The starting design is a nanobody that sits against the helices of a DUF86 domain-containing protein from Ignavibacteria, using CDR2, CDR3 and part of its framework. All structures and binding effects described here are computed, and none comes from an experiment. Residues are numbered sequentially along each chain.

Target: MGNEDRIRILHMIDAAVEALSFIDDVDKKIFSQSRILILSVIKDIEIIGEAASKISEETKLLYSEIPWKDIVGMRNRLIHGYFDVNINLVWNTTKNNLPPLIKSLKEIITKENE

Starting nanobody: QVQLVESGGGLVQPGGSLRLSCAASGFTLSEASMNWYRQVPGQGLEWVTSIGPSGIKIYADSVKGRFTVSRDNPKSTVSLQMNSLKPEDTGVYYCMAFQTRGSFEYHWGQGTQVTVSS

Predicted starting complex, target first:
Amino acid sequence: MGNEDRIRILHMIDAAVEALSFIDDVDKKIFSQSRILILSVIKDIEIIGEAASKISEETKLLYSEIPWKDIVGMRNRLIHGYFDVNINLVWNTTKNNLPPLIKSLKEIITKENE
Amino acid sequence: QVQLVESGGGLVQPGGSLRLSCAASGFTLSEASMNWYRQVPGQGLEWVTSIGPSGIKIYADSVKGRFTVSRDNPKSTVSLQMNSLKPEDTGVYYCMAFQTRGSFEYHWGQGTQVTVSS
């Protein structure tokens, strides 16, 4: 795995951890009513997708258990233009998809640091 | 005003050790990805290591097992412990802070010279 891909994976982990921290002890109703929380989580999802889109094909093949295409497409599904945010999908993606992604990405870093 | 100041460089024999320090001010260190780069003579900048806000560390293959990065957020410092130094490690070492929130800014120190020579 190349050095740039290590950096991209680190950025994906950090953005995902931050996104989860924004909704820690926050219920969906409060999240849905807070433009600041929504935009903060969206920004982190954009960082995750952008980093994933730049991961080399070699790394994607080496770690094919990571759903790279779904991660890149996640940004596009959640954000369709400046004013068209699917709040429910943002919430569900953050709550349900980011924790297992963080785990998988940390396992990659552990293997690469051995 | 953001400032990064590296220190701890010097002349060392092959197999020796040095500890670099990066003193940071003007931003919240705990929220930044902190990075070490080096300018190798006759080459461009080379990434050496990073430590993220969550404490996760990554290393270039050329330094893995020999170098250790750490951060001390209360003291606003990042350190690079360099062991088993080789002549190929010679260069100017830069500390870099990358903030992913707000303006996505990169901040660079002015560098510290490391020379590994017998």

In CDR2, I56 and I58 cover a largely hydrophobic target patch around I7, L10 and I109. P53 rests on the target's D14, S54 hydrogen-bonds to it, and the backbone of K57 hydrogen-bonds to target N113. From the framework, W47 lies against target N3 and I7, and D61 forms a salt bridge with target R6. In CDR3, F98 meets target H11, R101 pairs with target E18, and F104 leans on target K43 and I47. Each mutant is compared with the parent sequence, meaning the best design so far.

S54R is predicted to bind much more weakly. Serine hydrogen-bonded to target D14, whereas the arginine mutant cannot be placed reliably on the target. A positive charge near D14 and E18 looks attractive, but charge alone is evidently not enough at this position.

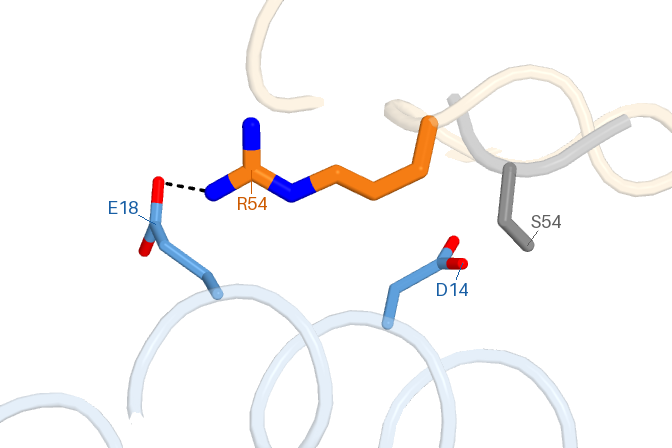
S54R beside target D14 and E18, with the old side chain in gray, the new one in orange and target residues in blue. Each close-up shows one of several predicted models, with close polar atoms joined by dashes; the discussion ignores those that don't recur across predictions.

For G52S+S54A, predicted affinity is lower. S52 presses on target L10, which glycine only grazed, but A54 cannot make the hydrogen bond to D14. The binder's P53 also loses D14 and F104 loses K43, while D61 gains a backbone hydrogen bond to N3. Either the missing hydroxyl at 54 or the added bulk at 52 could be responsible.

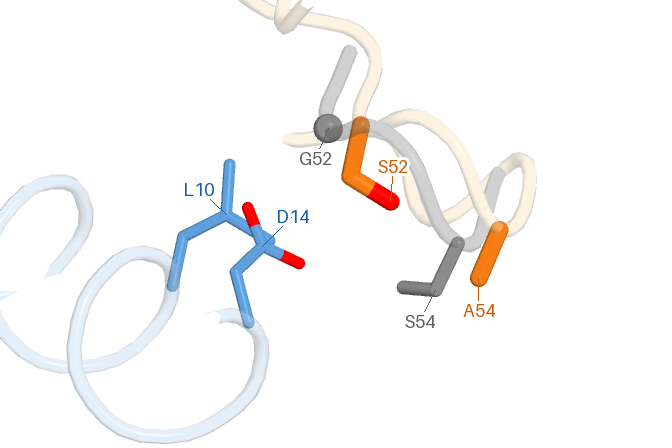
G52S+S54A with target L10 and D14.

L29I+I56T is predicted to be strongly deleterious, and no dependable pose emerges. L29, in CDR1, had no stable target contact, whereas I56 lay against target L10, K106 and I109. A polar threonine on that greasy surface is the likelier problem, though the two mutations are not separated.

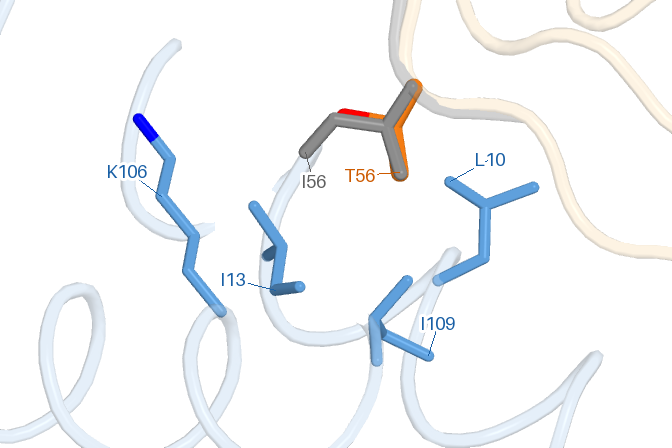
I56T laid onto the parent's pose, near target L10, I13, K106 and I109.

I58L+Y59H is also predicted to bind far more weakly, with its placement uncertain. I58 fitted among target R6, I7, L10 and I109, while Y59 only brushed R6 and N113. Leucine is just as hydrophobic but branches farther from the backbone, so shape may matter, although the histidine could share the blame.

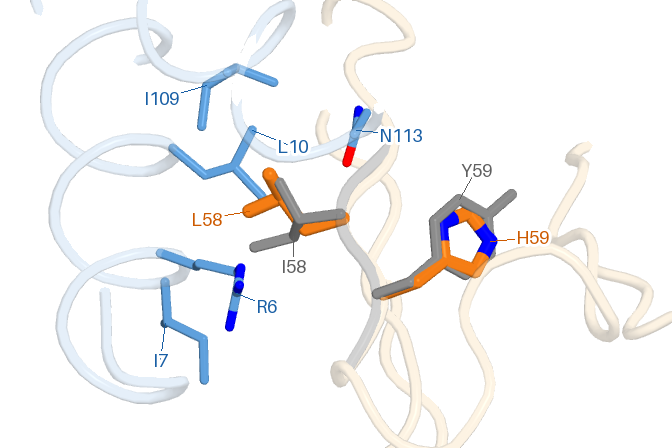
I58L+Y59H laid onto the parent's pose, with target R6, I7, L10, I109 and N113.

S54Y+T100A is predicted to bind more tightly and becomes the parent sequence. Y54 trades the hydrogen bond for packing across target D14, V17 and E18. In CDR3, A100 settles against I47, which threonine scarcely reached. R101 stops packing on E18, and F104 on K43. The new contacts plausibly outweigh these losses, but the gain belongs to the pair of mutations.

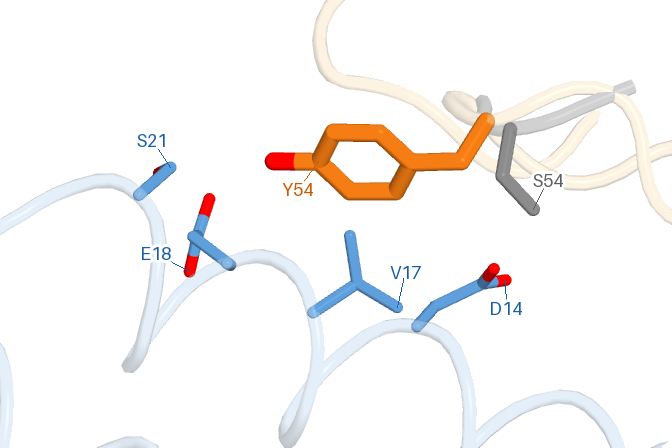
S54Y with target D14, V17, E18 and S21.

With Y54L, predicted affinity is far lower. The tyrosine spanned target D14, V17 and E18, and leucine yields no convincing complex. This suggests that a flat ring with a polar tip suits this partly acidic surface better than a branched hydrocarbon does.

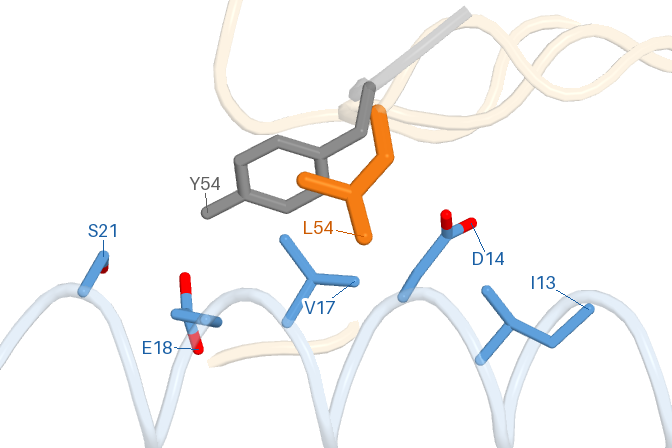
Y54L laid onto the parent's pose, near target I13, D14, V17, E18 and S21.

I56W is predicted to be strongly deleterious. In the current parent, I56 tucks against target L10 and K106. The mutant has no reliable pose, probably because the indole ring is too large for that space.

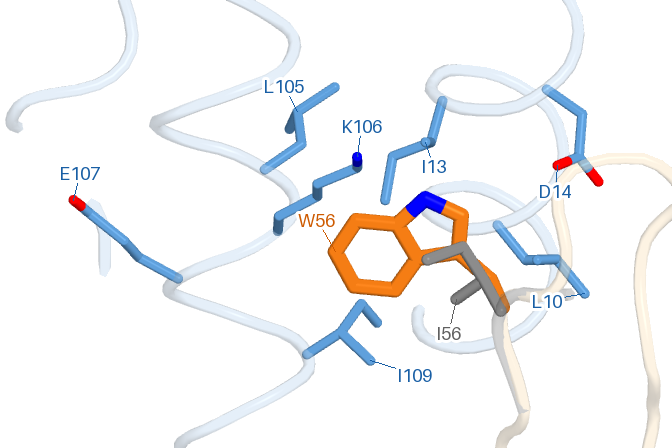
I56W laid onto the parent's pose, among target L10, I13, D14, L105, K106, E107 and I109.

The double mutant Y54S+I56A is predicted to bind much more weakly, and its position is unresolved. It removes the ring lying over target D14, V17 and E18 and most of the side chain touching L10 and K106. Serine served at 54 in the starting design, which casts suspicion on the alanine without proving the case.

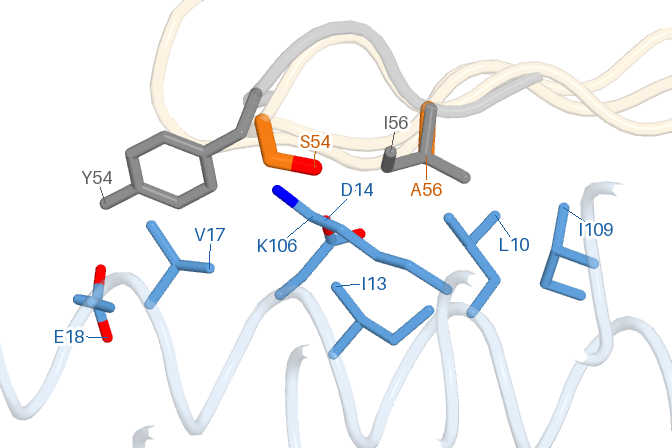
Y54S+I56A laid onto the parent's pose, with target L10, I13, D14, V17, E18, K106 and I109.

Predicted affinity is lower for K57F. The hydrogen bond to target N113 survives, as it uses the binder's backbone, and I56 and R101 even regain packing on I109 and E18, respectively. The contacts do not explain the decline.

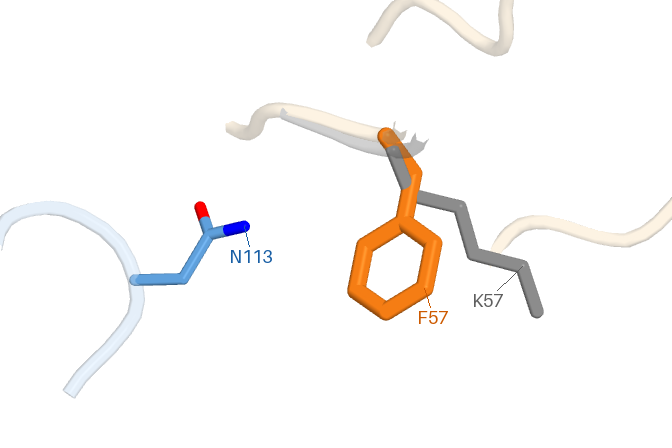
K57F beside target N113.

G52R is predicted to bind far more weakly. Glycine lies just within reach of target L10 and D14, and with arginine there the complex cannot be modelled with confidence. There is probably too little room for a long side chain.

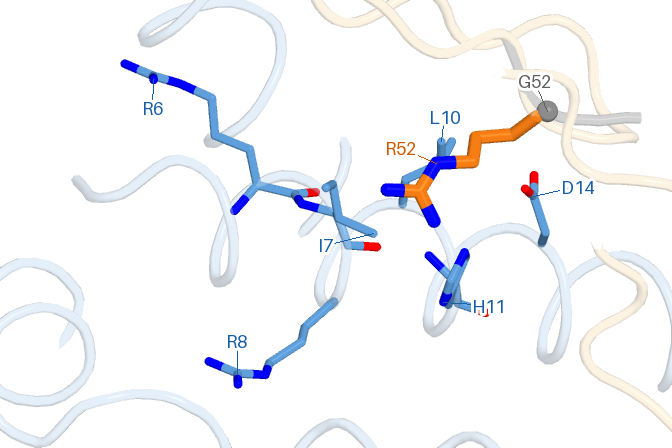
G52R laid onto the parent's pose, near target R6, I7, R8, L10, H11 and D14.

For I58T, predicted affinity is much lower, and no clear pose is found. Threonine keeps isoleucine's branching but is shorter and carries a hydroxyl, so it likely covers target I7, L10, I109 and the stem of R6 poorly.

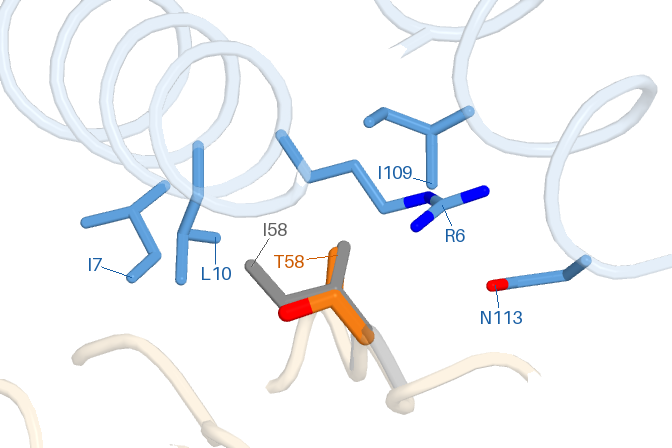
I58T laid onto the parent's pose, with target R6, I7, L10, I109 and N113.

I56V is predicted to be beneficial and is carried forward. Valine keeps the contact with target L10 and exchanges K106 for I13. Losing one carbon while staying branched and nonpolar seems to let it nestle into the hydrophobic part of the site.

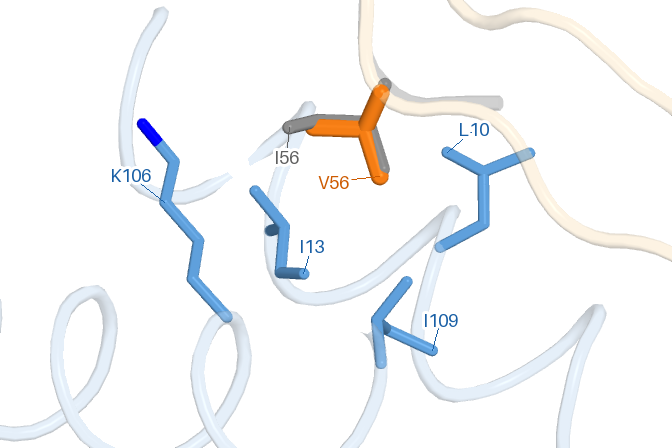
I56V with target L10, I13, K106 and I109.

P53R is predicted to bind much more tightly, giving a new parent sequence. Proline simply rested on target D14. Arginine keeps that packing and adds a backbone hydrogen bond to D14 and a salt bridge to E18. Elsewhere, K64 gains packing on target N113, and A100 on I47. Unlike proline, arginine has a backbone NH to donate, and its charge complements the acidic helix face, so both may contribute. The contrast with S54R shows how much the exact position matters.

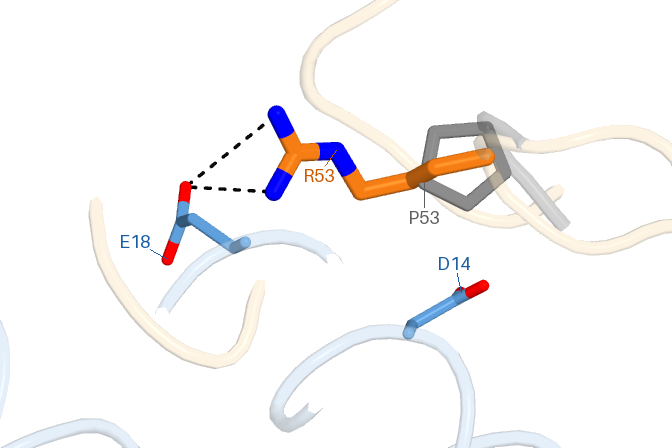
P53R with target D14 and E18.

G52R+Y59Q is predicted to be strongly deleterious and leaves the pose in doubt. The original residues made only glancing contacts, G52 with target L10 and D14, and Y59 with R6 and N113. G52R alone already had a similar effect, so little can be learned about the glutamine.

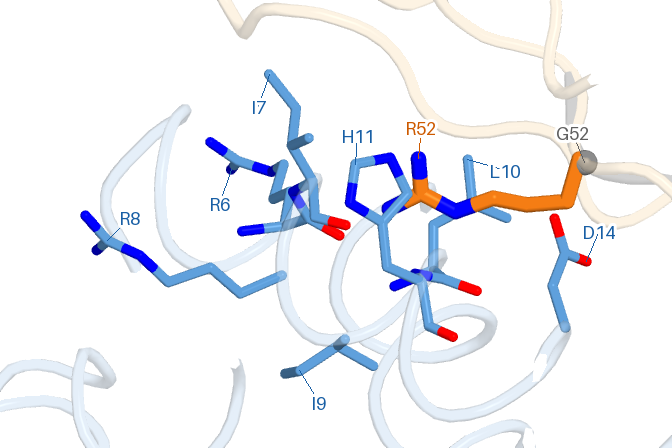
G52R from this double mutant laid onto the parent's pose, near target R6, I7, R8, I9, L10, H11 and D14.

G52Q gives far lower predicted affinity, again without a trustworthy pose. An uncharged side chain fares as poorly as arginine beside target L10 and D14, which points to crowding rather than charge.

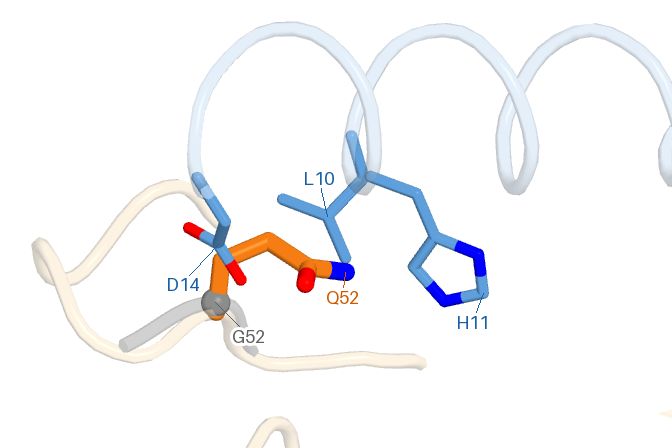
G52Q laid onto the parent's pose, with target L10, H11 and D14.

I58Q is predicted to bind much more weakly. Isoleucine's packing on target R6, I7, L10 and I109 gives way to an uncertain complex. As with threonine, a polar group seems ill suited to this patch.

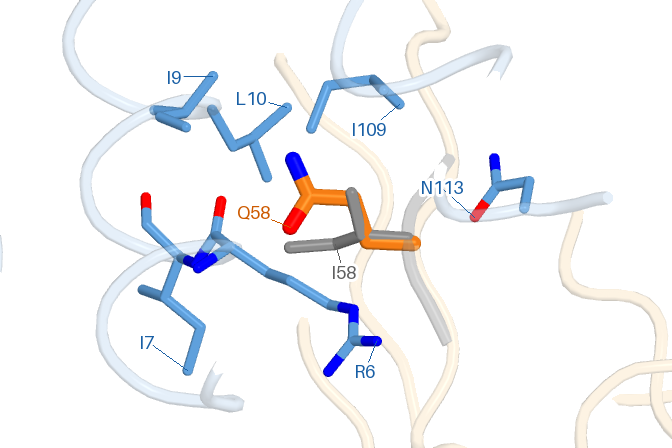
I58Q laid onto the parent's pose, near target R6, I7, I9, L10, I109 and N113.

The best design overall carries P53R+S54Y+I56V+T100A. Its interface is modelled with confidence, and it is predicted to bind much more tightly than the starting design.

Final nanobody: QVQLVESGGGLVQPGGSLRLSCAASGFTLSEASMNWYRQVPGQGLEWVTSIGRYGVKIYADSVKGRFTVSRDNPKSTVSLQMNSLKPEDTGVYYCMAFQARGSFEYHWGQGTQVTVSS

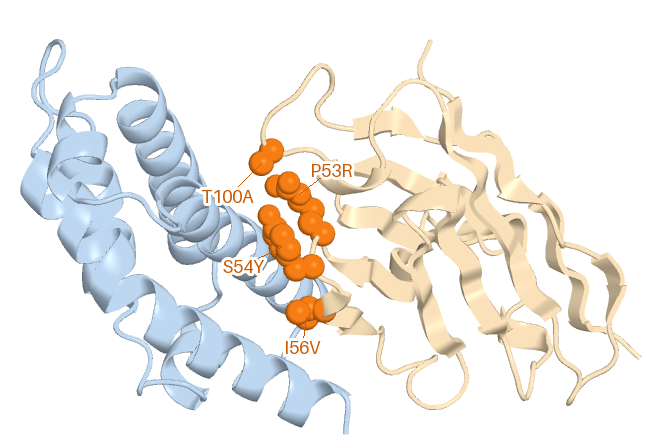
The final complex, with the target in pale blue, the binder in pale orange and the side chains that differ from the start as orange spheres.

Against this target, the predictions favor compact, branched, nonpolar side chains on the patch formed by I7, L10, I13 and I109, with valine at binder position 56 and isoleucine at 58. Along target D14, V17 and E18, they favor arginine at 53 and tyrosine at 54, with glycine kept at 52. Lysine is preferred to phenylalanine at 57, and alanine at 100 meets target I47, though it was never tested alone.

The binder's W47, D61, K64, F98 and R101 complete the modelled interface, with D61 pairing with target R6 and R101 with E18 and D44, but these positions were not varied. The predictions argue against added bulk at 52, arginine or leucine at 54, tryptophan at 56 and polar residues at 58, and less directly against threonine or alanine at 56.